Tuning a minibinder against a Serratia thioredoxin family protein

The starting design was an 85-residue helical minibinder that rested mainly on its third helix against the target, a thioredoxin family protein from Serratia plymuthica.

Target sequence: MSMDYIRNKEDFDNVVFDSEAPVLVFFTGPWCGPCRRIAPVIEQIAEDYAGKLNVVAVNVNEAPDISVPYNVTSLPTFKIYKKGKVVLEFVGIQSKIDSGASEIKSNICKKLDSALDL

Starting binder: NPGATPEERARDARLHRRLKRQLEELIRAVEASPKMTPEERRKNLAYLRKSLREIRASLPTAEAVEKFTNAVEYGKVIVAYYESQ

Here is the predicted structure of the unmutated complex.
């Protein structure tokens, strides 16, 4: 199942800023090997955290009215929003270059659990 | 890349050199932009100038080419965004 993509500022505000639930925003792009590697991990997290966390993606090249004003210049970038505020931000795969998907997922989930008080 | 053929290495070197020129062009476009505030200009220049320093310090590998293709393509998105404002 593909991850939902936010394509403009209006949808971002409705889905992310005004969300009752916490939201993980996965900023990605077309020329990003690390983004392609981590995307299936983020999809698994979306399934595992259903009901606790909404997960959406933003392609920085296809949604410049989001990515440019928010100064998203490193990929992948992850921002966790609660009640319209960023409570956690991190960049990259969050693992050593040789790590498998399970280790990458574990590292991200530790950050999410801490930020969400789980 | 130790696995790269001589042809692949030559292609990567050409692309790497082109990407450096494109970063220089993007920096000039941001410097000249009438649509950016001083703060927006500062942030975008910092990003592009950092990318230019990094590509200049890098070997022309396929990994570097991919990384700096991303920087150039996103730099183009930034410039086009402000031109459309």
């Amino acid at each position: 199942m593909s991850m939902d993509y936010i394509r403009n500022k209006e949808d971002f505000d409705n889905v992310v800023f005004d969300s009752e639930a916490p939201v993980l925003v996965f900023f990605t792009g077309p020329w990003c090997g690390p983004c392609r590697r981590i995307a299936p991990v983020i999809e698994q997290i979306a399934e595992d955290y259903a009901g606790k966390l909404n997960v959406v993606a933003v392609n920085v090249n296809e949604a410049p009215d989001i990515s440019v004003p928010y100064n998203v210049t490193s990929l992948p970038t992850f921002k966790i929003y609660k009640k319209g505020k960023v409570v956690l931000e991190f960049v990259g795969i969050q693992s050593k270059i040789d790590s498998g998907a399970s280790e990458i997922k574990s590292n991200i989930c530790k950050k999410l659990d801490s930020a969400l008080d789980l | 890349n130790p696995g790269a053929t001589p042809e692949e290495r030559a292609r990567d070197a050409r692309l790497h050199r082109r990407l450096k020129r494109q970063l220089e062009e993007l920096i000039r476009a941001v410097e000249a932009s009438p649509k950016m505030t001083p703060e927006e200009r500062r942030k975008n220049l910092a990003y592009l100038r950092k990318s230019l320093r990094e590509i200049r310090a890098s070997l022309p590998t396929a990994e570097a080419v991919e990384k700096f293709t991303n920087a150039v393509e996103y730099g183009k998105v930034i410039v086009a965004y402000y031109e459309s404002q």

Along that helix, binder Glu66 formed a salt bridge with target Arg36, while binder Thr69, Asn70 and Glu73 gathered around target Trp31. Binder Tyr74 lay against target Val60, Ser67, Val72 and Thr73, and binder Val77, Tyr81 and Tyr82 covered the target loop from Asn61 to Pro69. From the second helix, Tyr47 reached target Thr73.

Every structure and binding outcome here was computed, and nothing was measured. Each variant was made from the baseline, the best design up to that point, and compared with it. All changes were to the binder.

The first variant combined Tyr47→Leu, Asn70→Trp, Tyr74→Phe and Tyr82→Asp, and was predicted to bind more weakly. It had no reliable pose. Phenylalanine lacks the hydroxyl that let Tyr74 hydrogen bond to target Ser67 and the Val72 backbone, a plausible cost, though all four changes altered contacting residues.

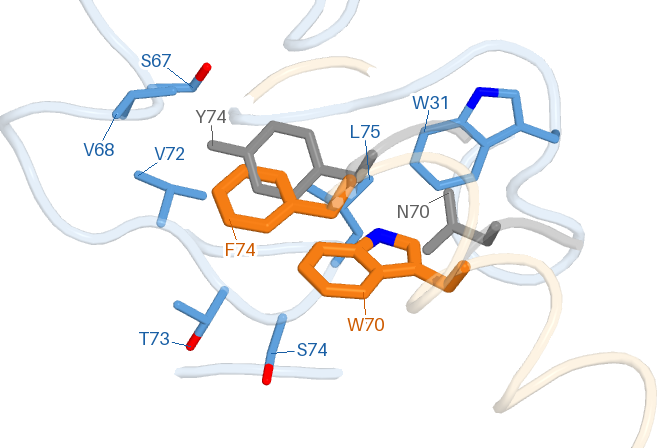
Tyr74→Phe and Asn70→Trp near target Trp31, Ser67 and Val72, with old side chains in gray, new ones in orange and target residues in blue. In every panel, a dashed line is a polar contact in that particular model; the text follows the consensus of the predictions, so the two can differ.

With Met36→Phe and Tyr47→Asn, the design was probably a much stronger binder, and it became the baseline. Position 36 made no lasting target contact either way, and the smaller Asn47 still touched target Thr73. Binder Glu66 switched from target Arg36 to Arg37, Asn70 met target Cys32, and Tyr74 reached target Trp31, while Thr69 left it. Trimming position 47 may have let the helix settle differently, but neither change was tested alone.

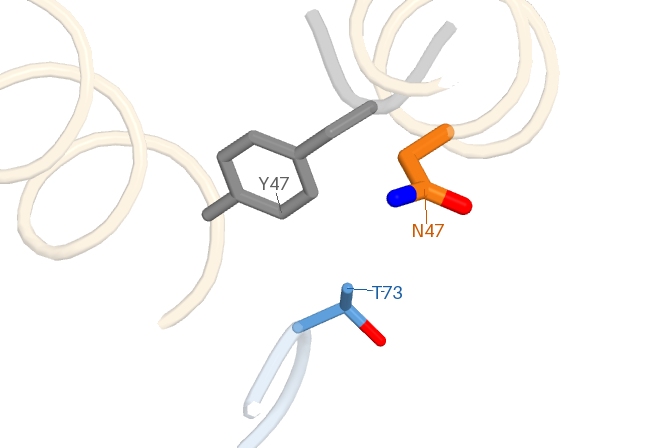
Tyr47→Asn beside target Thr73.

The modeling suggested that Lys43→Ala, Glu73→Lys, Tyr74→Phe and Tyr82→Ala together loosened binding greatly. No convincing complex emerged. The variant reversed a charge beside target Trp31, removed the Tyr74 hydroxyl and cut back the side chain covering target Val68, any of which could have mattered.

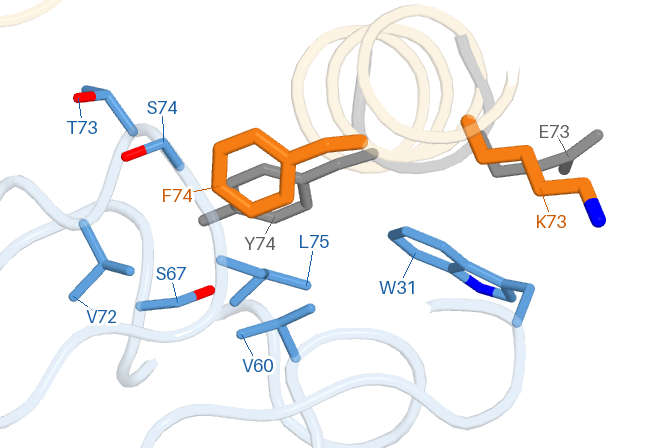
Tyr74→Phe and Glu73→Lys near target Trp31, Ser67 and Val72.

The variant with Glu66→Pro and Tyr82→Glu behaved in the prediction as a badly compromised binder. Its placement was uncertain. Proline could not replace the salt bridge to target Arg37 and can disturb a helix, while glutamate was an unpromising partner for the nonpolar target Val68.

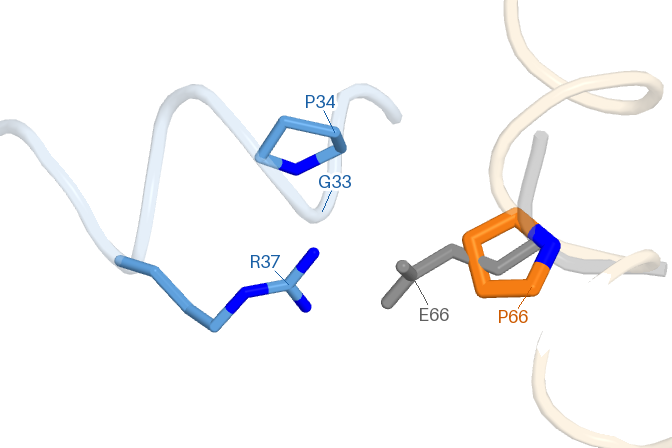
Glu66→Pro near target Gly33, Pro34 and Arg37, with the variant laid onto the earlier design's pose.

Glu73→Val with Tyr81→Trp was likely very detrimental to binding. Val73 still touched target Trp31, and Trp81 formed a hydrogen bond to target Asp65. However, binder Glu66 returned from target Arg37 to Arg36, and Thr69 regained target Trp31 as Tyr74 lost it. The interface seemed to have slipped toward its starting arrangement.

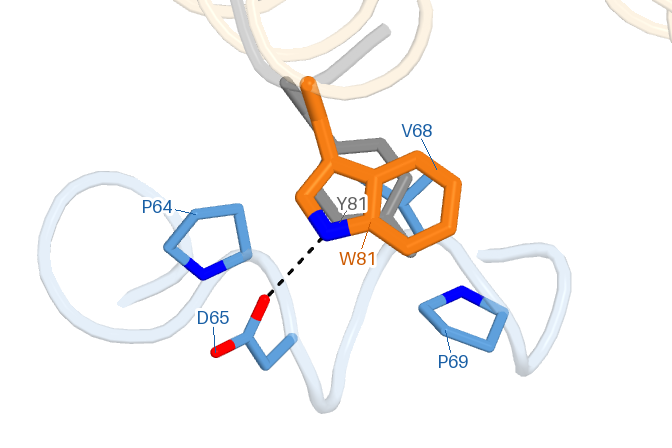
Tyr81→Trp beside target Pro64, Asp65, Val68 and Pro69.

Our model suggested that Glu63→Pro with Tyr74→Glu severely hindered recognition of the target. It found no dependable pose. Glu63 had only grazed target Ile97, whereas Tyr74 had sat among target Trp31, Val60 and Val72. Putting a charge in place of a ring in such nonpolar surroundings was probably costly, though the proline may have contributed.

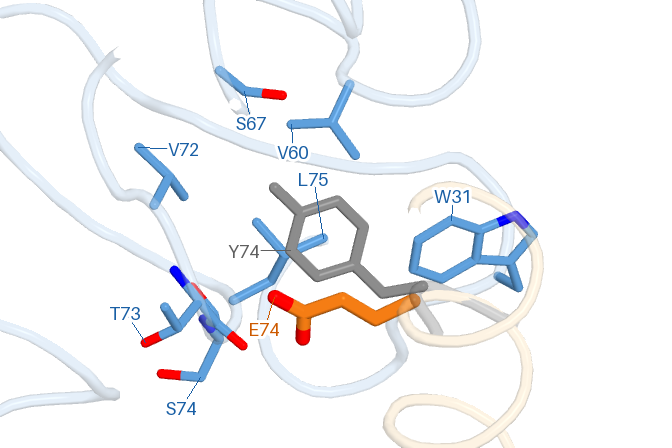
Tyr74→Glu among target Trp31, Val60 and Val72, with the variant laid onto the earlier design's pose.

On the next prediction, Asn47→Thr, Glu63→Ala, Glu66→Asn and Tyr82→Trp would make binding weaker. Thr47 hydrogen bonded to target Thr73, and Trp82 extended from target Val68 to Pro69. But Ala63 made no lasting contact, and the neutral Asn66 gave up target Gly33, Pro34 and Arg37. The lost salt bridge may have outweighed the gains.

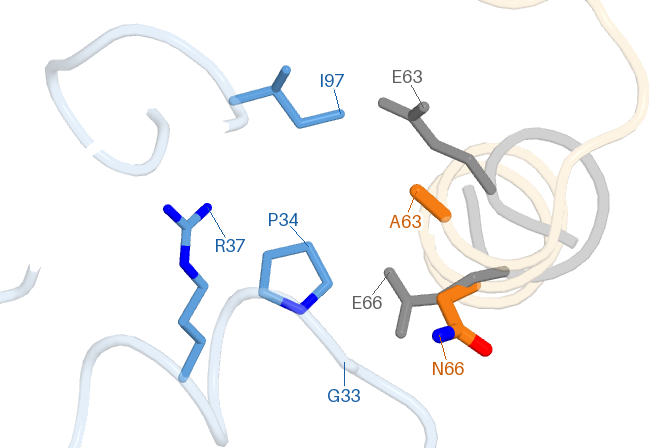
Glu66→Asn and Glu63→Ala, with target Gly33, Pro34, Arg37 and Ile97.

A variant carrying Asn44→His and Tyr81→Trp was probably stronger than the baseline, and both changes were kept. His44 only brushed target Thr73. Trp81 retained the packing on target Pro64, Asp65, Val68 and Pro69 and added a hydrogen bond to Asp65, as its indole NH allows. Binder Lys43 and Asn47 also engaged target Thr73 more fully, and Tyr74 reached target Leu75. Since Trp81 was accommodated here, Val73 became the likelier culprit in the earlier pairing.

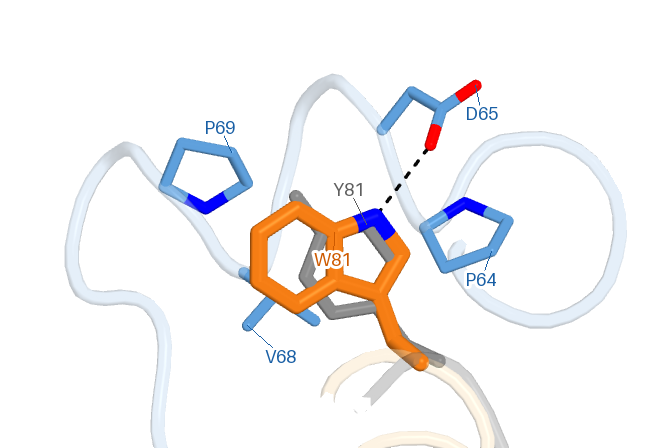
Tyr81→Trp against target Pro64, Asp65, Val68 and Pro69.

The prediction for Lys43→Glu with Glu73→Trp was much looser binding. No trustworthy pose was found. Lys43 had been donating a hydrogen bond to target Asn71, which a charged glutamate cannot do, and a tryptophan at 73 may have crowded target Trp31.

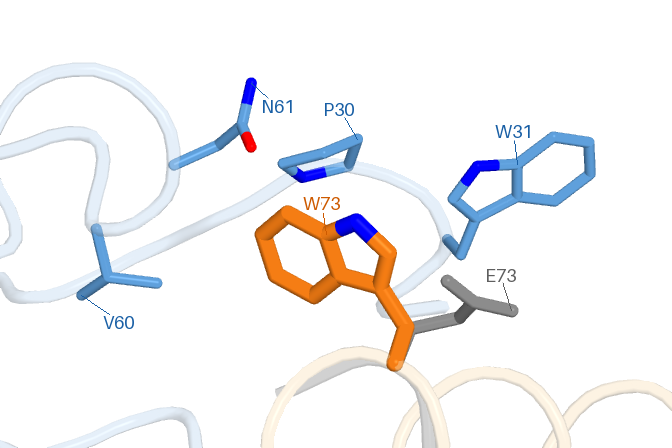
Glu73→Trp near target Pro30, Trp31, Val60 and Asn61.

The combination of Asn47→Tyr, Glu66→Ser, Asn70→Lys and Glu73→Arg came out of the model as a severely impaired binder. It had no settled position on the target. In the baseline, the two asparagines had hydrogen bonded to the target backbone, Asn47 at Thr73 and Asn70 at Leu75. Both were replaced, and the binder face near target Arg37 became more positive, which may have added repulsion.

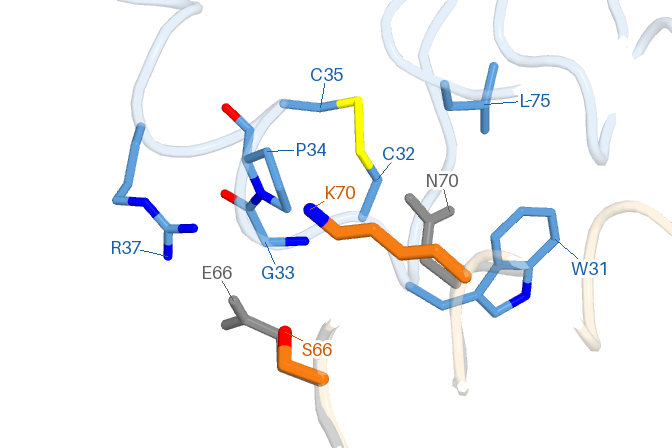
Asn70→Lys and Glu66→Ser near target Cys32, Arg37 and Leu75, with the variant laid onto the earlier design's pose.

Asn47→Leu, Tyr74→Phe, Ile78→Lys and Trp81→Tyr were together expected to harm binding greatly. Phe74 kept most of the ring's packing but lost the hydrogen bonds to target Ser67 and Val72. Leu47 came away from target Thr73, Tyr81 lacked the bond to target Asp65, and binder Lys43 lost its bond to target Asn71. Lys78 still touched target Val68. Packing alone apparently could not make up for the missing polar contacts.

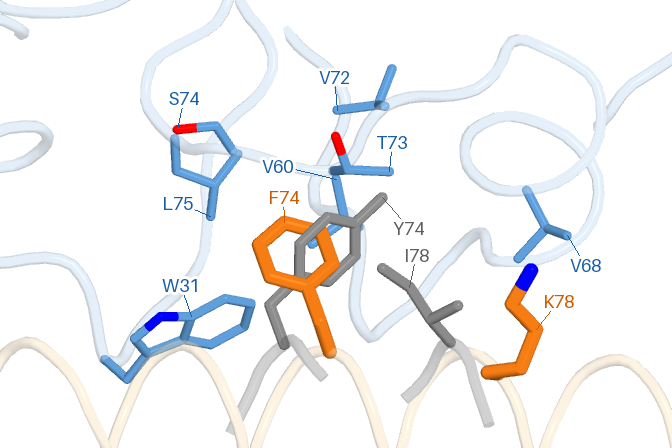
Tyr74→Phe and Ile78→Lys near target Trp31, Val60, Val68 and Val72.

In the model, Lys43→Leu with Glu73→Val strongly hindered recognition. Leu43 lay against target Asn71 and Thr73 without the hydrogen bond, and Val73 stayed on target Trp31. As in the previous Val73 variant, binder Glu66 lost target Arg37, and Thr69 took up contact with target Trp31 while Tyr74 lost it. The repeat hinted that position 73 influenced how the whole helix sat.

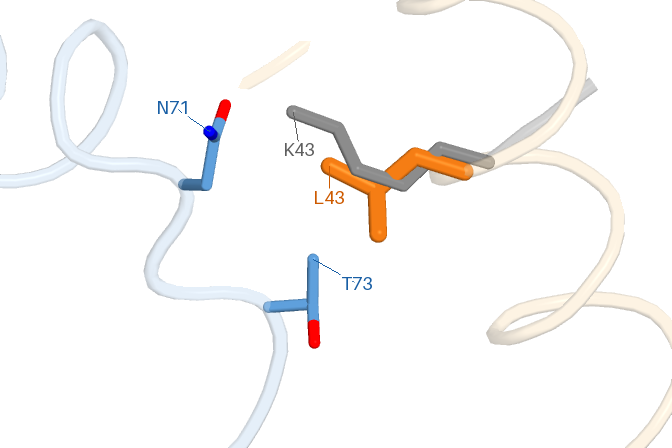
Lys43→Leu beside target Asn71 and Thr73.

Asn47→Arg, Ala57→Ser, Pro60→Ala and Ala62→Lys were predicted to make binding far weaker. The complex could not be placed with confidence. Only Asn47 had been in steady contact, through the backbone of target Thr73, so a long arginine may have fitted poorly. The other changes could have disturbed the turn between the second and third helices.

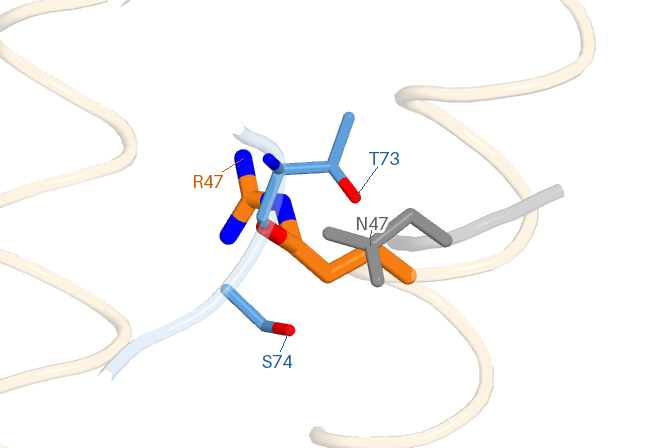
Asn47→Arg near target Thr73 and Ser74.

With Asn1→Ser, Glu24→Lys, Ser51→His and Leu59→Gly, the binder was probably stronger, and this became the baseline. None of these positions made a lasting target contact before or after, so the contacts did not explain the gain. An effect on the binder's own fold was possible.

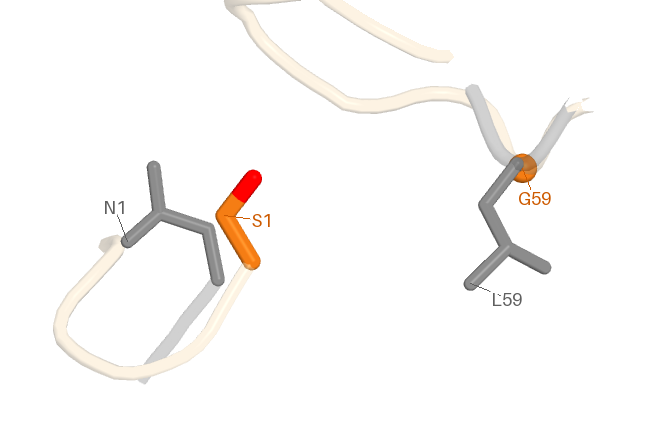
Asn1→Ser and Leu59→Gly, with no target residue close enough to be drawn.

The modeled complex suggested that Glu73→Leu with Tyr82→Phe loosened binding substantially. Leu73 still touched target Trp31 and Phe82 still touched target Val68, leaving no obvious explanation in the contacts. Both changes removed polar groups, so making these sites greasier was apparently not enough to help.

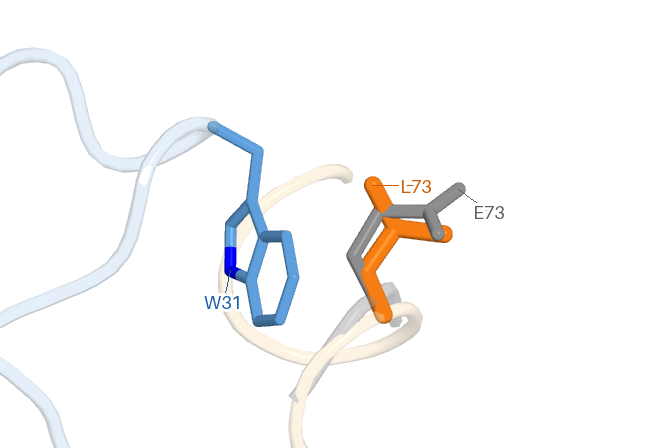
Glu73→Leu beside target Trp31.

The variant with Lys43→Ser and Val77→His was modeled as a heavily compromised binder. It lacked a credible pose. Serine was probably too short to reach target Asn71, and histidine put a larger, polar ring where valine had fitted among target Trp31, Asn61 and Pro64.

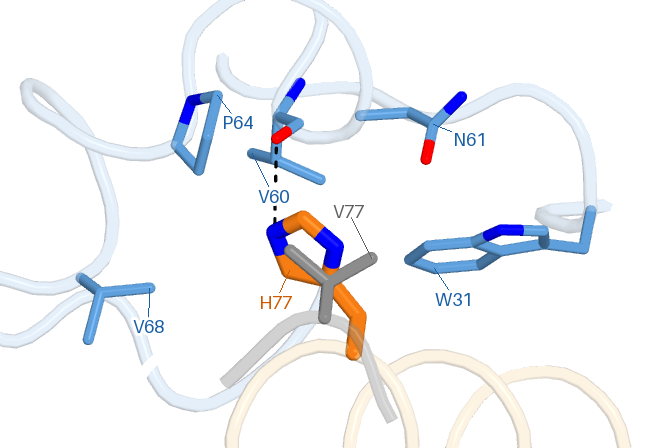
Val77→His near target Trp31, Asn61 and Pro64.

Lys43→Leu, Glu66→Ala, Asn70→Gln and Tyr74→Phe were likely highly detrimental as a set. Gln70 preserved the contact with target Cys32 and the bond to the target Leu75 backbone, and Phe74 kept the ring's packing. What disappeared was mostly polar: the hydrogen bonds to target Asn71, Ser67 and Val72, and the salt bridge to target Arg37. That again suggested a need for specific polar partners.

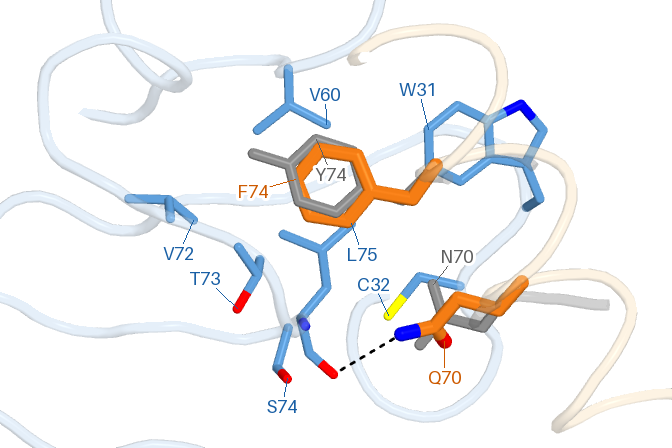
Tyr74→Phe and Asn70→Gln near target Trp31, Cys32, Val72 and Leu75.

Our model indicated that Asn47→Met, Glu66→Gln, Glu73→Phe and Tyr74→Gln greatly hindered recognition. No reliable arrangement was found. Gln66 lacked the charge to pair with target Arg37, Phe73 added bulk beside target Trp31, and Gln74, though able to hydrogen bond, offered no ring to pack against target Val60 and Leu75.

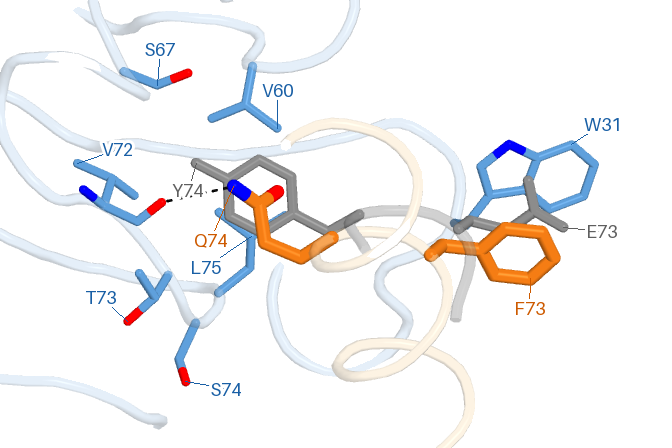
Tyr74→Gln and Glu73→Phe near target Trp31, Val60 and Leu75.

On the prediction for Asn47→Met with Tyr74→Glu, binding would be much weaker. The pose was again unresolved. Asn47 only skimmed target Thr73 in this baseline, so the likelier cause was the loss of Tyr74, with its broad packing and its bonds to target Ser67 and Val72.

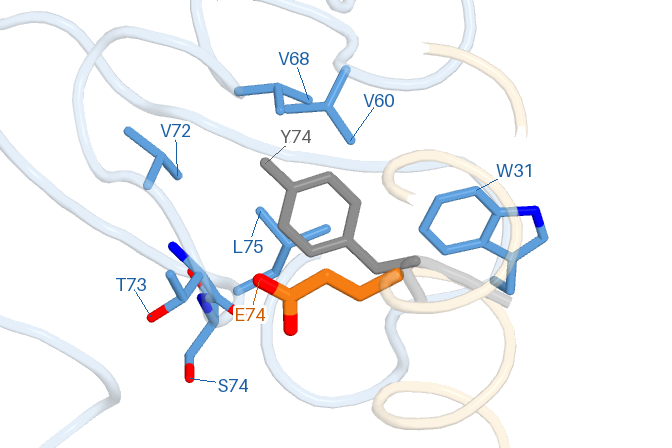
Tyr74→Glu among target Trp31, Val60, Val72 and Leu75, with the variant laid onto the earlier design's pose.

The best design overall carried Met36→Phe and Tyr47→Asn, then Asn44→His and Tyr81→Trp, then Asn1→Ser, Glu24→Lys, Ser51→His and Leu59→Gly. It was predicted to bind far better than the start, with a confidently modeled interface.

Final binder: SPGATPEERARDARLHRRLKRQLKELIRAVEASPKFTPEERRKHLANLRKHLREIRASGPTAEAVEKFTNAVEYGKVIVAWYESQ

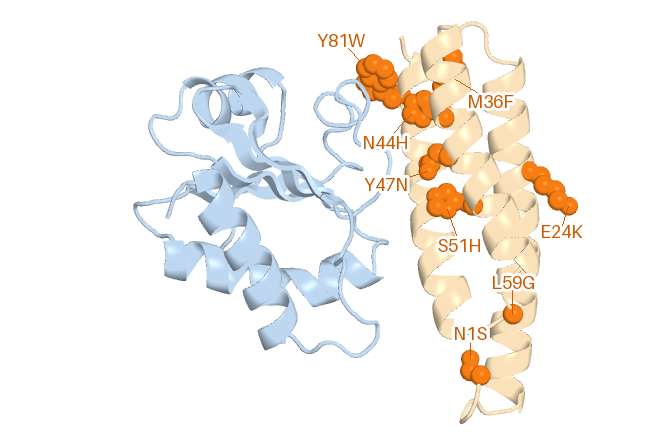
The whole final complex, with the target in pale blue, the binder in pale orange and side chains that differ from the start as orange spheres.

Because changes always came in groups, the lessons for individual positions were inferences. The predictions favored a helix anchored by binder Tyr74, its ring against target Trp31, Val60 and Leu75 and its hydroxyl bonding to target Ser67 and the Val72 backbone. Around it they favored an acid at binder position 66 for target Arg37, an amide at 70 for the target Leu75 backbone, and lysine at 43 for target Asn71. Glutamate at binder position 73 looked important despite its modest contact with target Trp31, since every variant replacing it fared far worse.

Farther along, the predictions favored compact nonpolar residues at binder positions 77 and 78, with Trp81 and Tyr82 covering the target loop around Pro64 and Val68. The Trp81 hydrogen bond was not evident in the final model, so its packing seemed the steadier feature. A small polar asparagine suited binder position 47. They argued against bulk at that position, prolines early in the third helix, charges in place of the interface aromatics, and trading polar contacts for extra hydrophobic surface.